# A nanobody against a darcynin family protein

The target is a darcynin family protein from Streptomycetaceae, possibly a single domain of it. The binding site spans a helical stretch, a short loop and the adjoining strand.

Target: MTYTILLTCDFAPSWLAFSRAERKRYRAEHVLPVFARHAGRITARFYDSESFHAEFSDLIRLETERLEHYFLLIEELRDCPLLVEGHVELRESFIAVENGYRVIPEAVLGTPTDTAARRSTDKELI

Starting nanobody: QVQLVESGGGSVQAGGSLRLSCAASGQTFNIEAFGWFRQAPGKEREGVAALYPEYGIPYYADSVKGRFTVSLDNAKNTVYLQMNSLKPEDTALYYCAAMLDDDDEGTINEFFAYWGQGTQVTVSA

Numbering is sequential along each chain, without an antibody scheme. All structures and binding outcomes here were computed, not measured. Each variant was built on the best design so far, the parent, and compared with it. Swaps are always in the binder, and the residues they touched are the target's.

## 1. I57→Y/F112→L

I57, in CDR2, rested on E29, while F112, in CDR3, covered A36 and A39. In the prediction, these swaps left the binder holding far less tightly, and the parent stayed. No reliable pose emerged. Leucine may have covered the alanines poorly, or tyrosine may have been too bulky.

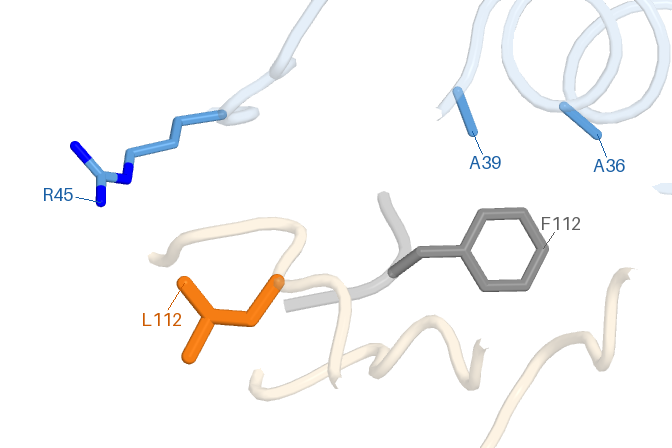
F112→L near A36, A39 and R45, with the old side chain gray, the new one orange and target residues blue. Here and below, any dashes link polar atoms that lie close in one sampled model; only those that persist from model to model count as bonds in the text.

## 2. D103→S/I108→S

In CDR3, D103 formed a salt bridge with R20 and I108 lay against Y47. With two serines, the binder ended up binding worse in the model and was dropped. Its placement was uncertain, but serine offers neither the charge nor the nonpolar bulk those contacts used.

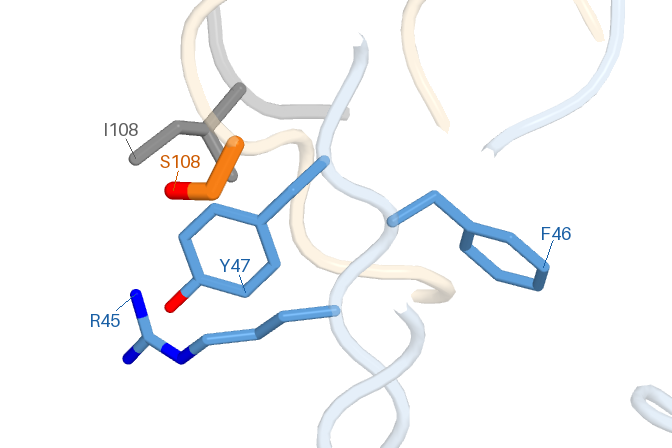
I108→S beside target R45, F46 and Y47.

## 3. Y55→L/F112→E

Y55, in CDR2, leaned on R25 and A28, and F112 still covered the alanines. This pair was predicted to fall far short of the parent, which was kept. There was no trustworthy pose, though burying a carboxylate against methyl groups would plausibly be costly.

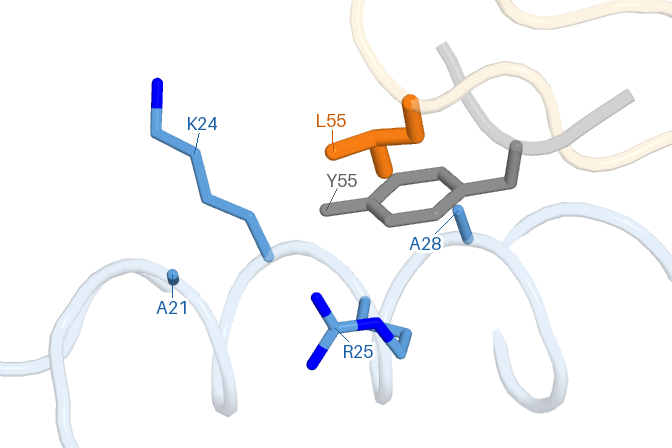
Y55→L near target A21, K24, R25 and A28.

## 4. Y55→F/T107→Y

Y55 lost its hydroxyl beside R25 and A28, while T107, in CDR3, had no lasting contact. The swaps made the binder stickier in the model, giving a new parent. F55 lay against K24 and R25, Y107 grazed F46, and the binder's framework R45 gained a backbone hydrogen bond to R41. Lysine and arginine have greasy stems that may suit a plain ring, but either swap could have been responsible.

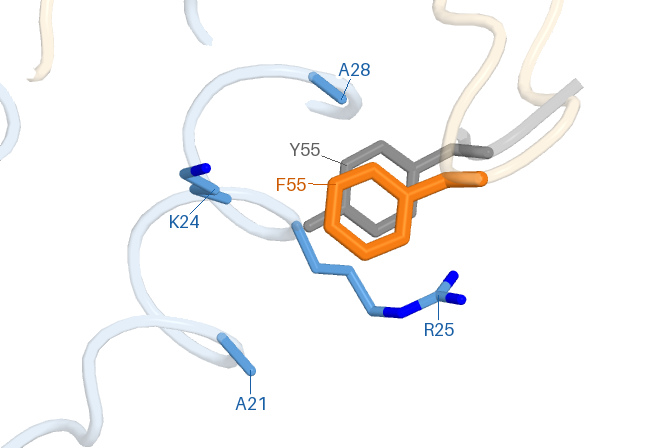
Y55→F with target A21, K24, R25 and A28.

## 5. F55→H/I57→L

F55 sat on K24 and R25, and I57 on R25 and E29. Predicted affinity after these swaps was lower, so the parent stood. The complex could not be modelled reliably; a smaller, more polar ring may have suited those stems less well.

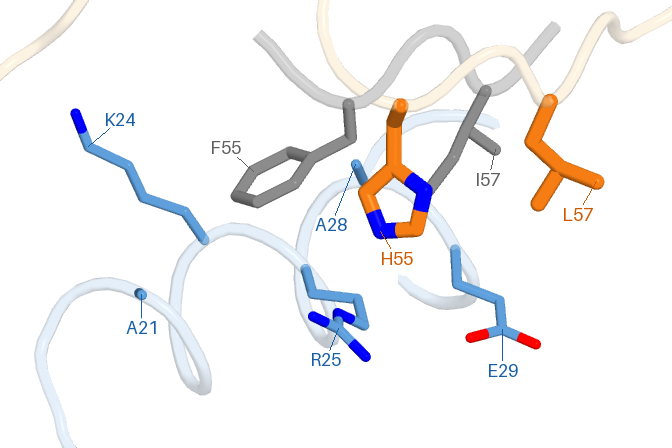
F55→H/I57→L near target A21, K24, R25, A28 and E29.

## 6. G106→A/F112→Y

G106, in CDR3, had no regular partner, whereas F112 touched L32, A36 and A39. The computed outcome was a loss of engagement, and neither swap was kept. With no dependable pose, I can only suggest that the hydroxyl disliked the nonpolar patch or that alanine restricted the loop.

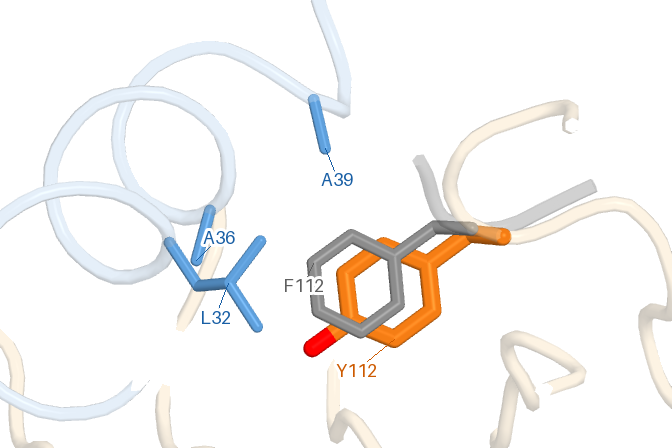
F112→Y against target L32, A36 and A39.

## 7. I57→V/F111→Y

I57 touched R25 and E29. F111, in CDR3, nestled among L32, F35 and F46, with a backbone hydrogen bond to A44. These swaps probably tightened binding, according to the model, and the variant became the parent.

Y111 kept the hydrophobic partners and added V31, without the A44 bond, while V57 only brushed A28. The binder's A50 took up contact with L32 as its M99 let go. Fuller packing around the ring may have helped, though the shorter residue 57 could also have contributed.

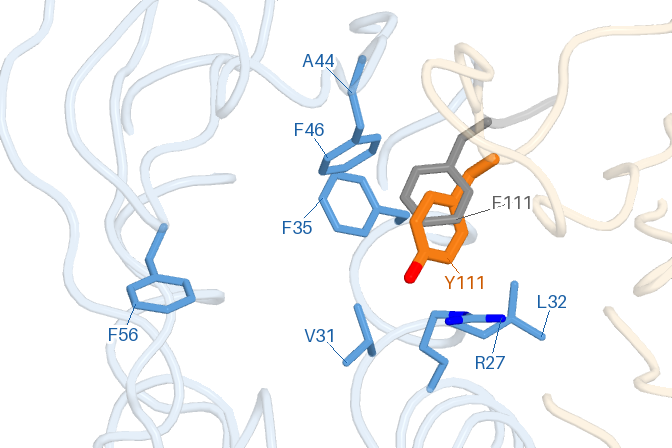
F111→Y among target R27, V31, L32, F35, A44 and F46.

## 8. F55→W/D103→T

F55 lay along K24, R25 and A28, and D103 no longer had a steady partner. The binder came out binding worse in the prediction, leaving the parent in place. W55 additionally reached A21 and T103 skimmed R20. The binder's Y52 gained K24, D101 paired with R20 and Y111 recovered the A44 bond, while A50 left L32. These mostly added contacts do not explain the decline.

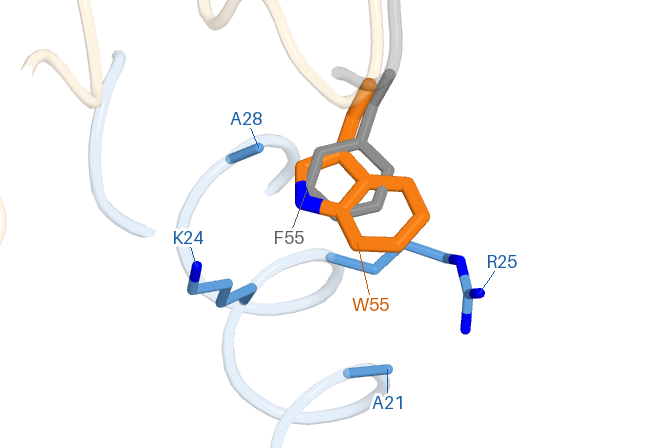
F55→W alongside target A21, K24, R25 and A28.

## 9. F55→Y/Y111→P

F55 was on the same helical patch, and Y111 sat among V31, L32, F35 and F46. The variant was computed to trail the parent badly and was discarded. No credible pose was found. Proline removes both the aromatic ring and the backbone NH, making it my main suspect, although the restored hydroxyl at 55 may also have hurt.

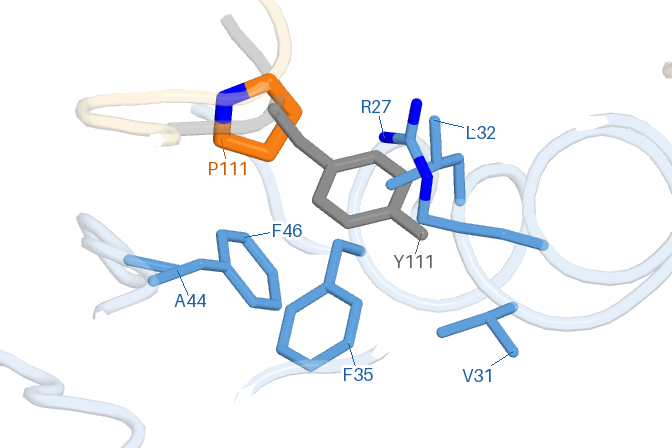
Y111→P near target R27, V31, L32, F35, A44 and F46.

## 10. Y52→H/A113→G

Y52, in CDR2, touched R27, A28 and L32, while A113, in CDR3, made no lasting contact. The changes rendered the binder stickier in the prediction, and both were carried forward. H52 retained A28 and L32, and G113 stayed clear of the target. The binder's framework F37 gained G40, and M99 returned to L32. A smaller ring or a more flexible loop may have let the surfaces settle closer.

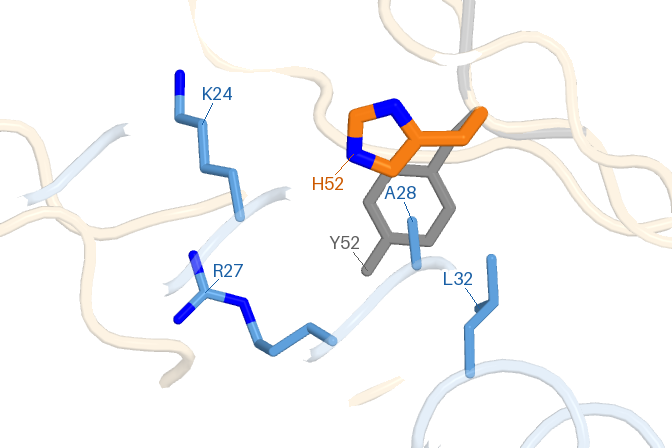
Y52→H beside target K24, R27, A28 and L32.

## 11. D101→S/G106→H

In CDR3, D101 formed salt bridges with R20 and K24, and G106 made a backbone hydrogen bond to R27. Expected affinity was essentially unchanged, so the parent was retained. S101 had no steady partner, H106 lay against R20, and the binder's F37 left G40. Either the histidine compensated or those salt bridges were worth little.

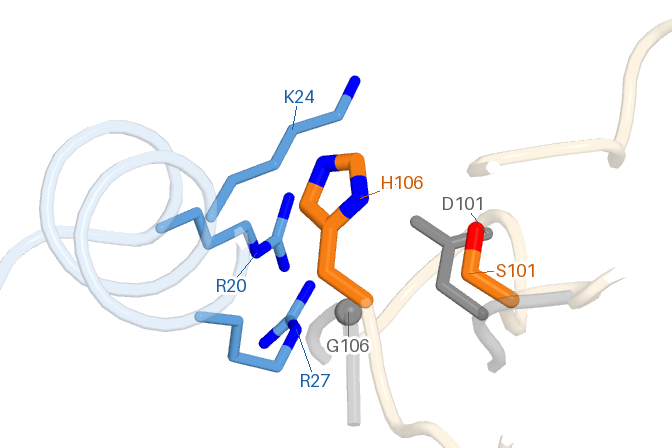
G106→H/D101→S near target R20, K24 and R27.

## 12. A50→P/Y111→N

A50, in CDR2, lightly touched L32 and A36, and Y111 engaged V31, F35 and F46. The predicted result was a large loss, and the parent stayed. P50 pressed on L32 and A36, but N111 touched only A44. The binder also lost contacts from F37 to A36, D101 to K24 and I108 to R27. A small amide probably left the hydrophobic patch uncovered, though proline may have distorted CDR2 too.

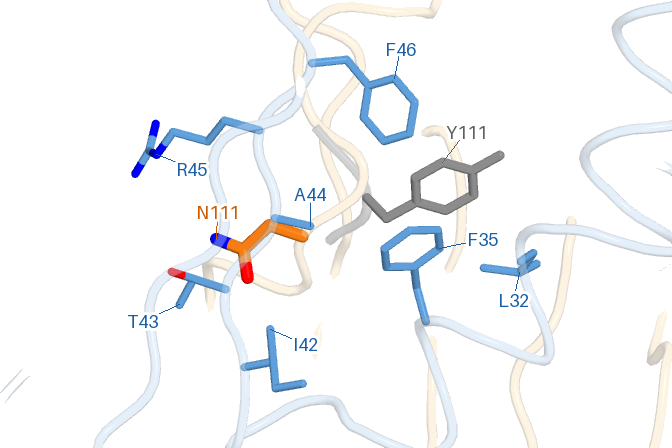
Y111→N near target L32, F35, A44 and F46.

## 13. Y59→D/N109→F

Y59, in CDR2, spread over P33, A36 and R37, while N109, in CDR3, hydrogen-bonded to F46, backbone to backbone. The model suggested these swaps left binding much weaker, and they were dropped.

D59 kept P33 and formed a salt bridge with R37. F109 preserved the backbone bond and added packing on F46. Elsewhere, the binder's I108 moved from R27 to Y47 and Y111 bonded to A44, but F37 left G40 and G106 left R27. The new ion pair may have been poor compensation for the tyrosine's broad surface.

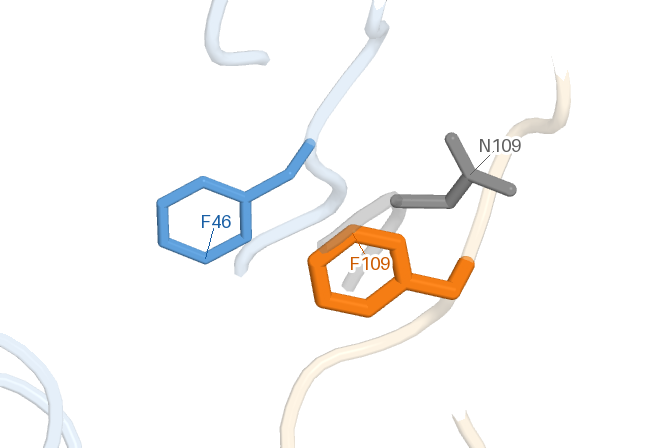
N109→F beside target F46.

## 14. E105→T/E110→V

In CDR3, E105 grazed R20 and R23, and E110 formed a salt bridge with the target's R45. Here the binder ended up binding less well in the model, and the parent stood.

The loop apparently shifted: T105 made backbone bonds with Y47 and D48, V110 lay among R27, V31, L32, F35 and F46, and D103 paired with R23 and R27. Losing the R45 salt bridge and N109's backbone bond to F46 may have outweighed those gains.

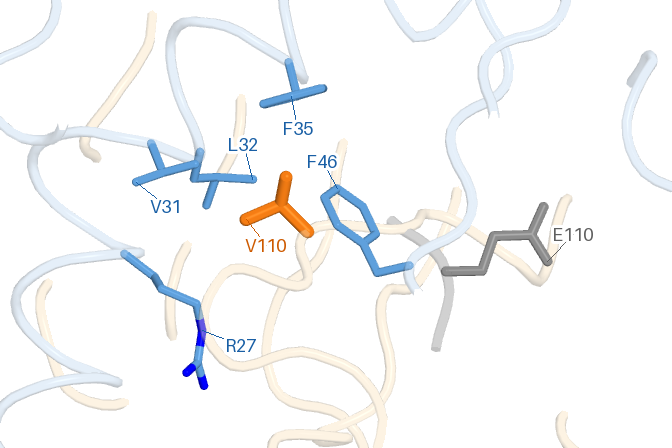
E110→V among target R27, V31, L32, F35 and F46, with the old binder laid onto the new pose.

## 15. G106→A/Y111→L

G106 had its backbone bond to R27, and Y111 touched V31, F35 and F46. This set underperformed the parent in the prediction and was not kept. A106 lost the R27 bond. L111 held F35 and F46 and bonded to the A44 backbone, but missed V31. The binder's M99 left L32, F37 left A36, and I108 moved from R27 to R45 and Y47. Leucine may have only partly replaced the ring, and alanine may have constrained the loop.

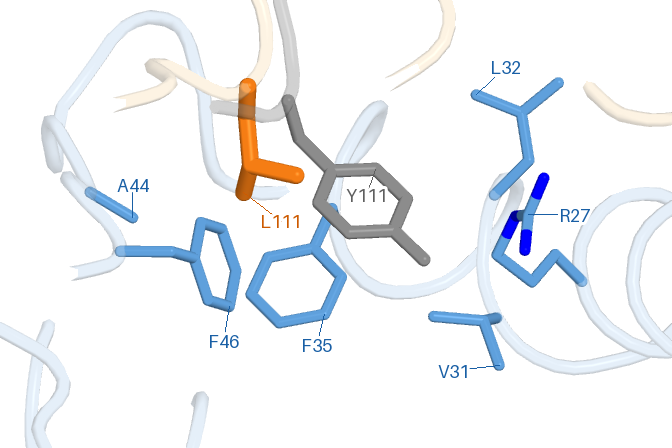
Y111→L among target R27, V31, L32, F35, A44 and F46.

## 16. D102→E/Y107→R

In CDR3, D102 just reached R20 and Y107 just reached R23. The swaps made the modelled binder stickier, and both were kept. E102 formed salt bridges with R20, R23 and R27, and R107 with D48 and D58. The binder's D101 and Y111 also gained R27, while Y59 left P33, M99 left L32 and G106 lost its R27 bond. Long side chains matched to neighbouring basic and acidic patches offer a likely explanation.

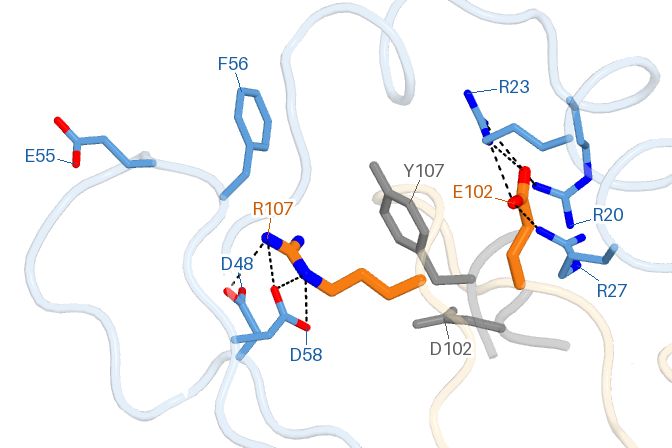
Y107→R/D102→E near target R20, R23, R27, D48 and D58.

## The final design

Variant 16 was the best overall, with a confidently modelled interface and predicted binding far better than the start. It carried Y52→H/Y55→F/I57→V/D102→E/T107→R/F111→Y/A113→G.

Final nanobody: QVQLVESGGGSVQAGGSLRLSCAASGQTFNIEAFGWFRQAPGKEREGVAALHPEFGVPYYADSVKGRFTVSLDNAKNTVYLQMNSLKPEDTALYYCAAMLDEDDEGRINEYFGYWGQGTQVTVSA

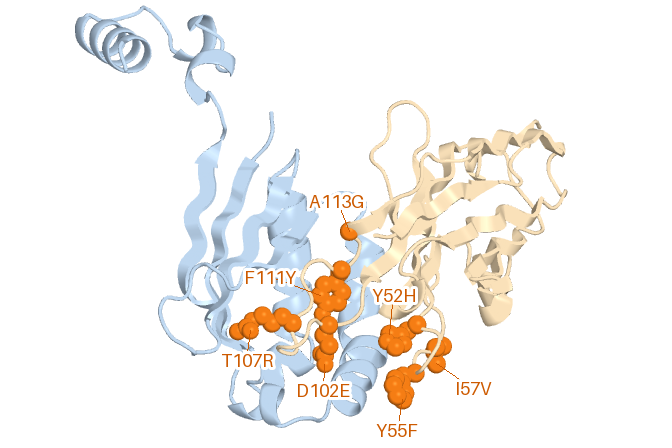
The final complex, with the target pale blue, the binder pale orange and side chains changed from the start as orange spheres.

## What this target wants

Because swaps came in pairs, individual preferences remain inferences. The predictions favor an aromatic core: tyrosine at binder position 111 against target V31, F35 and F46, and phenylalanine at 112 over L32, F35, A36 and A39. Along the helix, they favor the binder's H52 on A28 and L32, F55 on K24, R25 and A28, and Y59 on A36 and R37.

Around that core they favor complementary charge: binder E102 toward the target's arginine cluster, R107 toward D48 and D58, and E110 toward R45, beside the backbone bond from binder N109 to F46.

They argue against proline, asparagine or leucine at 111 and against replacing F112, since every variant that did so fared worse. Extra contacts alone were no guide: the larger W55 and the regained A44 backbone bond both appeared in designs predicted to bind less well.